Single substitutions in a nanobody against toxin YafO

Our target is toxin YafO: MALIVEINPDTRAAFLDPTFKKFPGLEQQLIEEFIYCKEHNATTDTFGSDAVFTFPPYAVDAQLARIHIKLPDEQPWPPRTPDRQKKSNTYLVYAQHLWNPDRYSILAVVTPAHDLMSAANTQLISHFSACAEDFHNR

Our starting binder is this nanobody, numbered sequentially along its chain: QVQLQESGGGLVQAGGSLRLSCAASGNLSIIRAIGWYRQAPGKEREFVAGIKGVSTYYADSVKGRFTISRDNAKNTVYLQMNSLKPEDTAVYYCAAVTLSGLPDYWGQGTQVTVSS

All structures and binding effects here are computed estimates that still need experimental confirmation.

Variant 1. We begin with S100E, in the binder's CDR3, and the result is predicted to bind YafO more loosely than the starting design, our first incumbent. Neither the serine nor the glutamate keeps up any contact with the target, so the contacts don't explain the loss. We keep the serine.

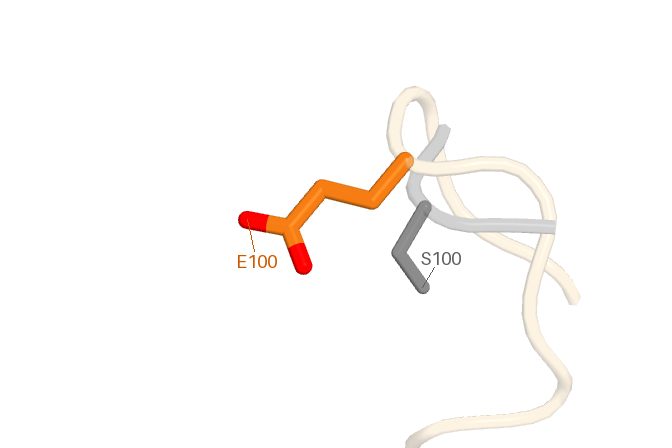
The binder's S100E substitution, with the old side chain in gray and the new one in orange; target residues are blue in close-ups, but none is near enough to appear here. Throughout, dashed lines are the polar contacts of just the one model drawn; the description keeps to bonds found in a majority of the models.

Variant 2. The substitution is K52L, in CDR2, and the prediction classes it as affinity-enhancing. The lysine lies against the target's D61 and L98, donates a hydrogen bond to the D61 backbone and forms a salt bridge with E133. Leucine gives up those polar interactions but still touches D61 and L98, and the binder's Y57 now settles against the target's E133. A plausible reading is that a hydrophobic side chain suits the spot beside L98 better than a charge that must shed water to fit there. K52L is carried forward in the new incumbent.

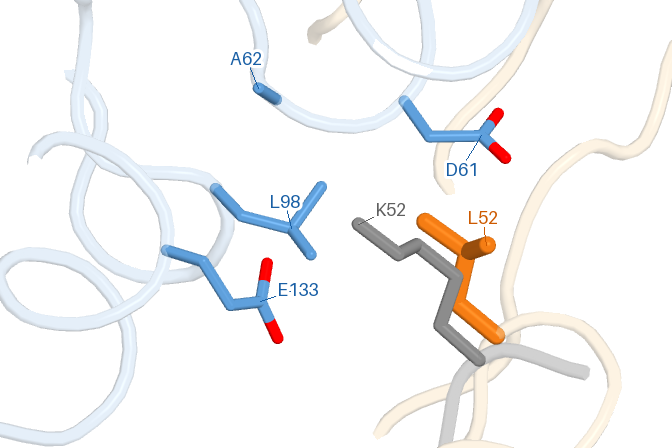
The binder's K52L substitution beside target residues D61, A62, L98 and E133.

Variant 3. With Y57R in place in CDR2, predicted binding is far weaker than for the incumbent. Consider what this tyrosine does: it spreads across the target's L98, W99, E133, H136 and N137, and it hydrogen-bonds to E133. Arginine could in principle pair with that glutamate, but the variant cannot be placed on the target with any confidence. A positive charge is apparently no replacement for the aromatic ring and its hydroxyl.

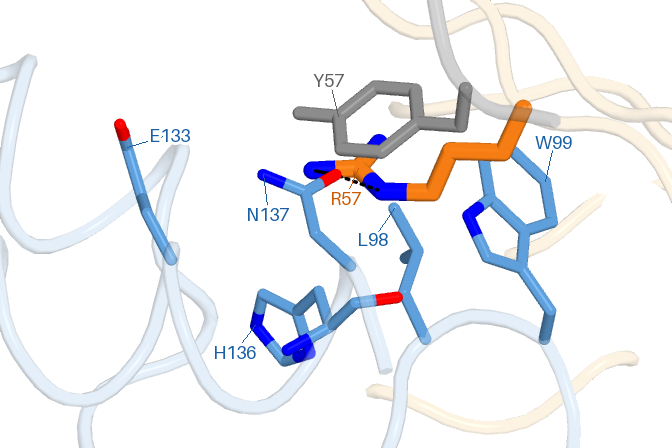
The binder's Y57R substitution with target residues L98, W99, E133, H136 and N137.

Variant 4. Now we evaluate L102T, in CDR3, and this binder is expected to hold the target about as tightly as the incumbent. Threonine touches the target's P101, just as leucine does. Elsewhere, the binder's Y37 loses its packing against the target's W99, as does the binder's Y57 against E133, with little net effect. A smaller, more polar residue seems tolerable here, but without a gain the leucine stays.

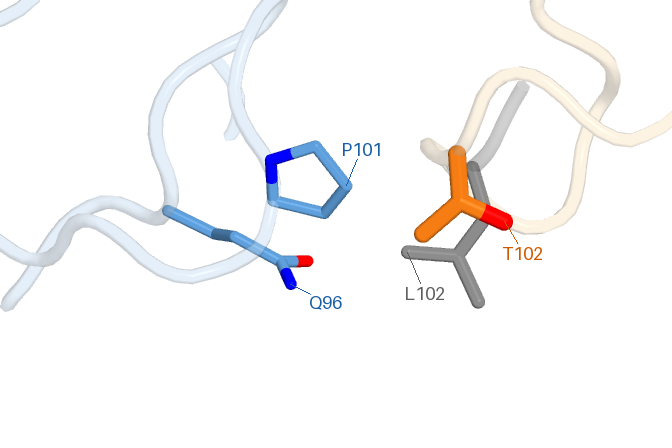
The binder's L102T substitution near target residues Q96 and P101.

Variant 5. Next is G101S, also in CDR3, and its computed classification is affinity-reducing. The glycine uses its backbone to hydrogen-bond to the target's Q63. Serine also bonds to Q63, so the link to that residue survives and the contacts offer no clear cause. Glycine can adopt backbone angles that are costly for other residues, and the loop may depend on that freedom.

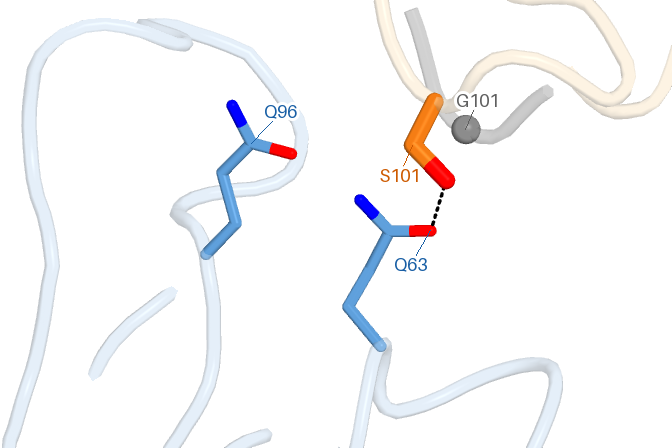
The binder's G101S substitution near target residues Q63 and Q96.

Variant 6. With G101A at the same position, modelled binding is weaker than for the incumbent. Alanine preserves the backbone hydrogen bond to the target's Q63, although the binder's Y37 no longer rests against the target's W99. A small polar side chain and a small nonpolar one have now both fallen short, which suggests that the difficulty is having a side chain here at all. We keep the glycine.

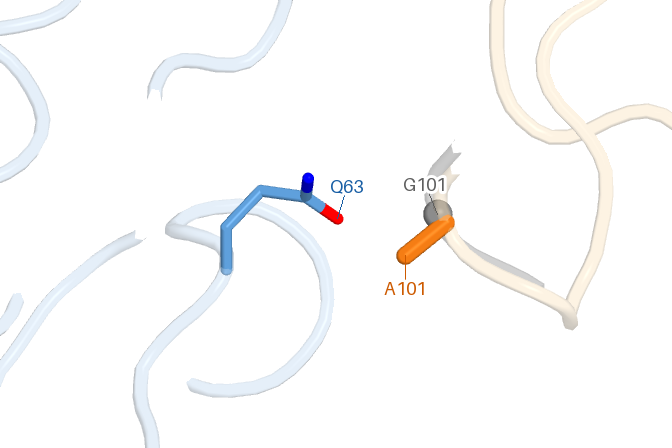
The binder's G101A substitution beside target residue Q63.

Variant 7. We move to CDR1 for R32N, and the result is predicted to be a much looser binder than the incumbent. The arginine leans on the target's V60 and makes hydrogen bonds to the V60 backbone and to Q63. With asparagine, we get no reliable bound arrangement to inspect. Its amide can form hydrogen bonds too, but it is much shorter and uncharged, and it probably cannot reach the same partners.

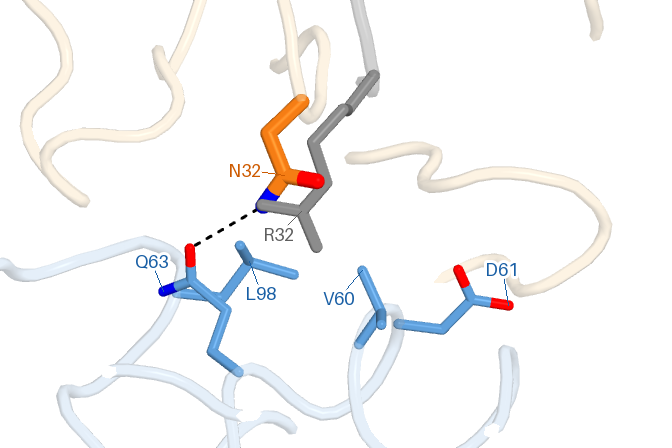
The binder's R32N substitution with target residues V60, D61, Q63 and L98.

Variant 8. Back in CDR2, the substitution is Y57V, and it is classed as strongly affinity-reducing in the prediction. The position of this variant on the target is uncertain, so we have to reason from what is removed. Valine is hydrophobic, but it is probably too small to cover the target's surface from L98 and W99 to H136 and N137, and it has no hydroxyl to offer E133.

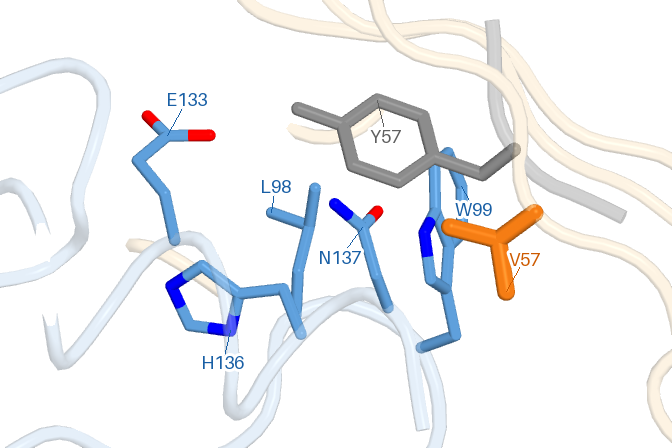
The binder's Y57V substitution among target residues L98, W99, E133, H136 and N137.

Variant 9. With Y57T instead, binding is expected to be weaker than for the incumbent. Threonine still touches the target's W99 and N137, and it gains a hydrogen bond to N137. It loses the tyrosine's contacts with L98, E133 and H136, and the packing between the binder's Y37 and the target's W99 goes too. Threonine is close to valine in shape, so its hydroxyl may be why this loss is the milder one.

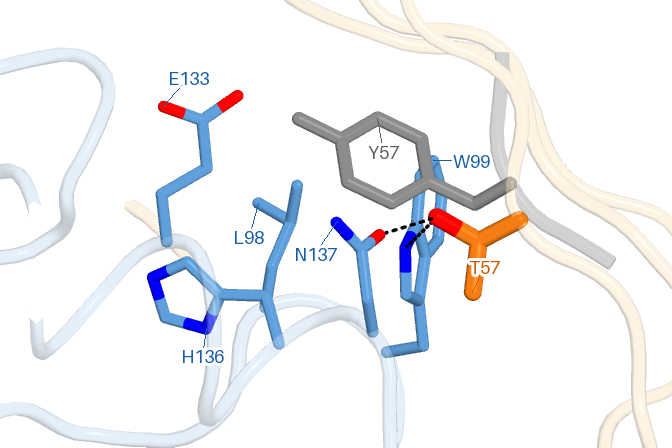
The binder's Y57T substitution alongside target residues L98, W99, E133, H136 and N137.

Variant 10. Here we evaluate L52P, in CDR2, and the computed result is a far looser binder than the incumbent. The leucine sits against the target's D61 and L98, whereas the proline variant gives no trustworthy model of the complex. Proline has less reach than leucine or the original lysine, lacks a backbone NH and constrains the chain. It may therefore distort CDR2 as well as remove contact.

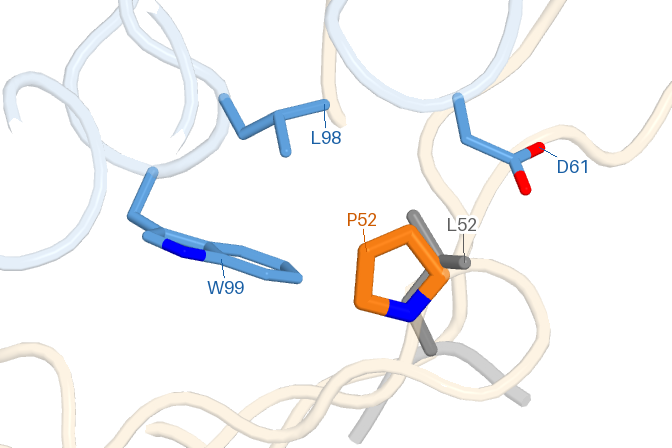
The binder's L52P substitution near target residues D61, L98 and W99.

Variant 11. The substitution is L102M, in CDR3, and it is predicted to be affinity-neutral. Methionine takes over the leucine's contact with the target's P101. Leucine, threonine and methionine all make this contact and fare alike, so the position seems undemanding about side-chain shape. The incumbent is unchanged.

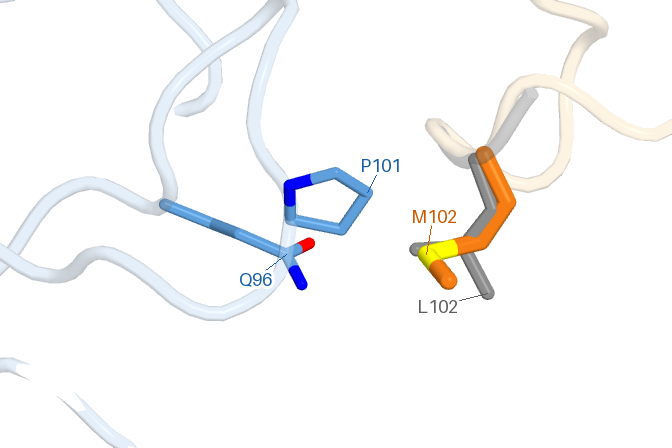
The binder's L102M substitution with target residues Q96 and P101.

Variant 12. With P103F, one step along CDR3, predicted binding is weaker than for the incumbent. The proline rests on the target's P101, and phenylalanine keeps that contact while also reaching W99. But look at its neighbors: the binder's G101 loses its backbone hydrogen bond to the target's Q63, and the binder's L102 comes away from the target's P101. The bulky ring, or the loss of proline's rigidity, probably rearranges the loop at a cost that the new contact cannot repay.

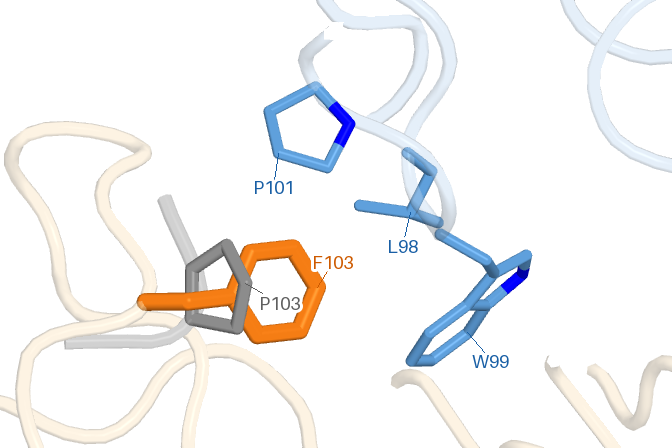
The binder's P103F substitution beside target residues L98, W99 and P101.

Variant 13. We turn to G50A, in CDR2, and this variant is modelled as binding far more loosely than the incumbent. The glycine only grazes the target's W99, yet adding a methyl group leaves us without a dependable binding mode. The likely inference is that glycine leaves room for the tryptophan, which also meets the binder's A33, Y37, F47, Y57 and V97. A residue can matter for the space it leaves open.

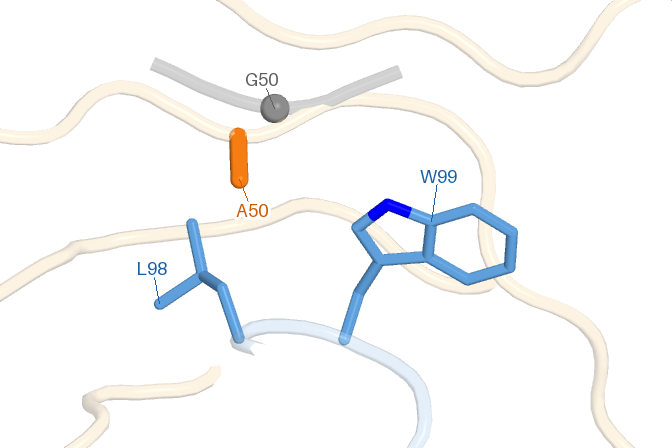
The binder's G50A substitution next to target residues L98 and W99.

Variant 14. The substitution is Y57E, in CDR2, and its predicted class is strongly affinity-reducing. We cannot say with confidence how this variant sits. Glutamate removes the ring and would bring a negative charge near the target's E133, the tyrosine's hydrogen-bond partner. Repulsion may contribute, but arginine, valine and threonine also lose ground, so the common cause is more likely the loss of tyrosine's broad fit.

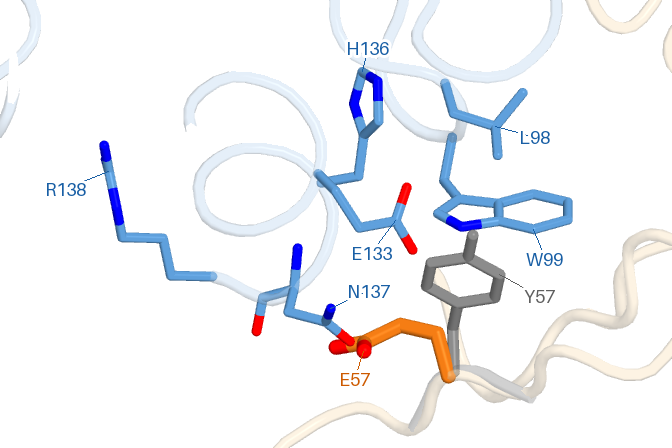
The binder's Y57E substitution, laid onto the earlier design's pose, with target residues L98, W99, E133, H136, N137 and R138.

Variant 15. With S55K in place in CDR2, computed binding is stronger than for the incumbent. The serine has no lasting contact with the target, while the longer lysine lies along the target's E133 and forms a salt bridge with it. Recall that K52L gave up a salt bridge to this same glutamate. The gain plausibly comes from restoring that pairing from another position while the binder's L52 and Y57 keep their contacts. S55K joins K52L in the incumbent.

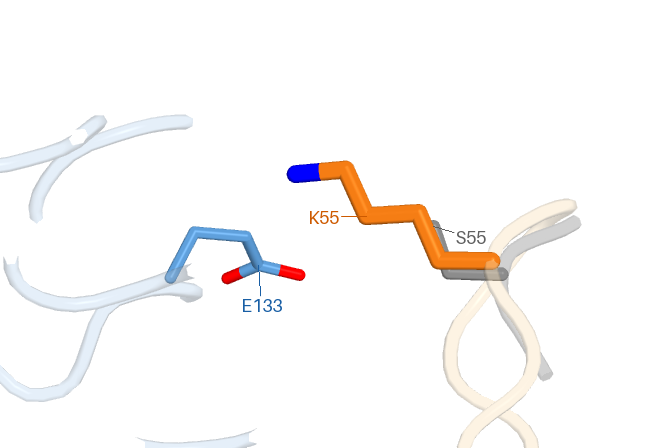
The binder's S55K substitution beside target residue E133.

Variant 16. Next door in CDR2 we evaluate V54T, and the result is predicted to bind about as tightly as the new incumbent. The swap replaces a methyl group with a hydroxyl, and neither residue engages the target consistently. That fits a side chain lying outside the interface, and we keep the valine.

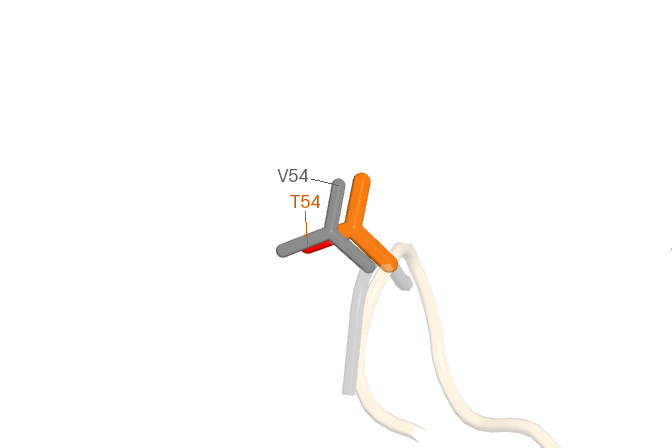
The binder's V54T substitution, with no target residue near enough to be drawn.

Variant 17. The substitution is G53R, again in CDR2, and the prediction classes it as affinity-neutral. Glycine makes no persistent target contact, whereas arginine reaches the target's D61, rests against it and forms a salt bridge. The contacts alone don't explain why this brings no gain. Perhaps the cost of desolvating the charges and ordering a long side chain cancels the attraction. The incumbent stands.

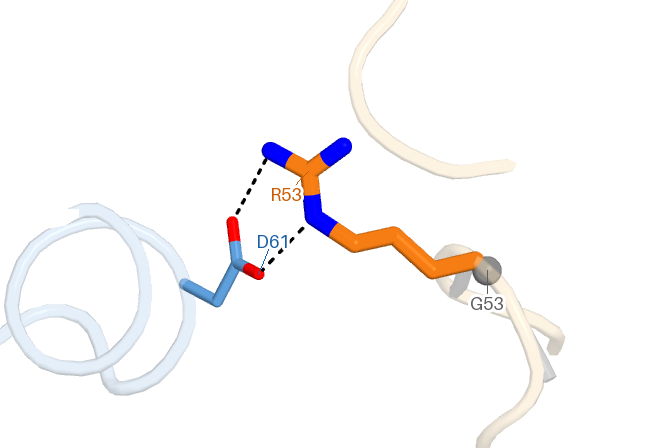
The binder's G53R substitution beside target residue D61.

Variant 18. With V97I in CDR3, expected binding is about the same as for the incumbent. Valine touches the target's W99, and the slightly larger isoleucine reaches L98 as well. Meanwhile, the binder's Y37 loses its packing against W99, so the changes may offset each other. We keep the valine.

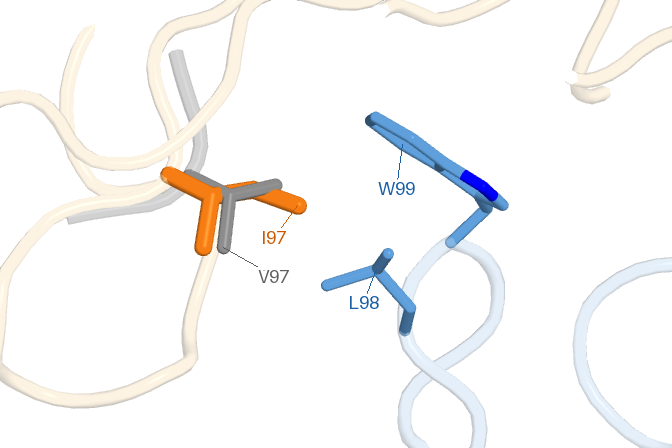
The binder's V97I substitution with target residues L98 and W99.

The best design overall carries K52L and S55K. It is predicted to bind better than the starting nanobody, and its interface is modelled with confidence.

Here is its sequence: QVQLQESGGGLVQAGGSLRLSCAASGNLSIIRAIGWYRQAPGKEREFVAGILGVKTYYADSVKGRFTISRDNAKNTVYLQMNSLKPEDTAVYYCAAVTLSGLPDYWGQGTQVTVSS

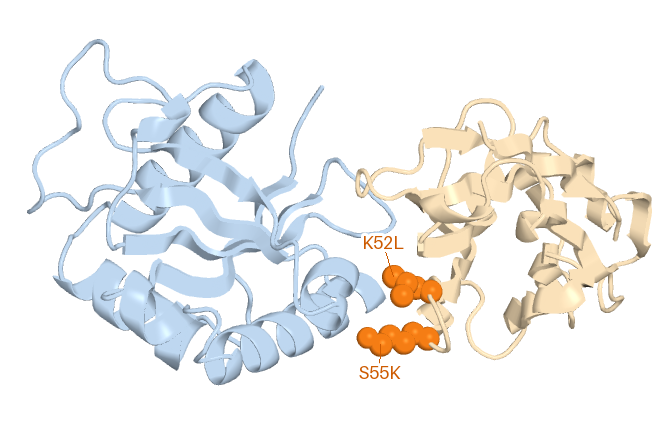
The whole final complex, with the target in pale blue, the binder in pale orange and the side chains introduced by K52L and S55K as orange spheres.

So what does YafO want from a binder? The predictions favor a close, largely hydrophobic fit around the target's L98 and W99. The binder's A33, Y37, F47 and V97 gather around the tryptophan, with Y37 also hydrogen-bonding to its backbone, although of these only V97 is varied here. In CDR2, the favored residues are glycine at 50, apparently to leave room, leucine at 52 against the target's D61 and L98, and lysine at 55 to pair with the target's E133. At binder position 57, tyrosine supplies both a broad ring and a hydrogen bond, and it outperforms every replacement tried.

Toward the target's V60 and Q63, the predictions favor the long, hydrogen-bonding arginine at binder position 32 and glycine at 101. Against the target's P101, they favor proline at binder position 103, while 102 accepts leucine, methionine or threonine.

They argue against adding side chains at binder positions 50 and 101, putting proline at 52 or phenylalanine at 103, shortening R32 and replacing Y57. They also caution against judging a substitution by its new contacts alone: the salt bridge from binder position 55 comes with better predicted binding, while the one from position 53 leaves it about the same.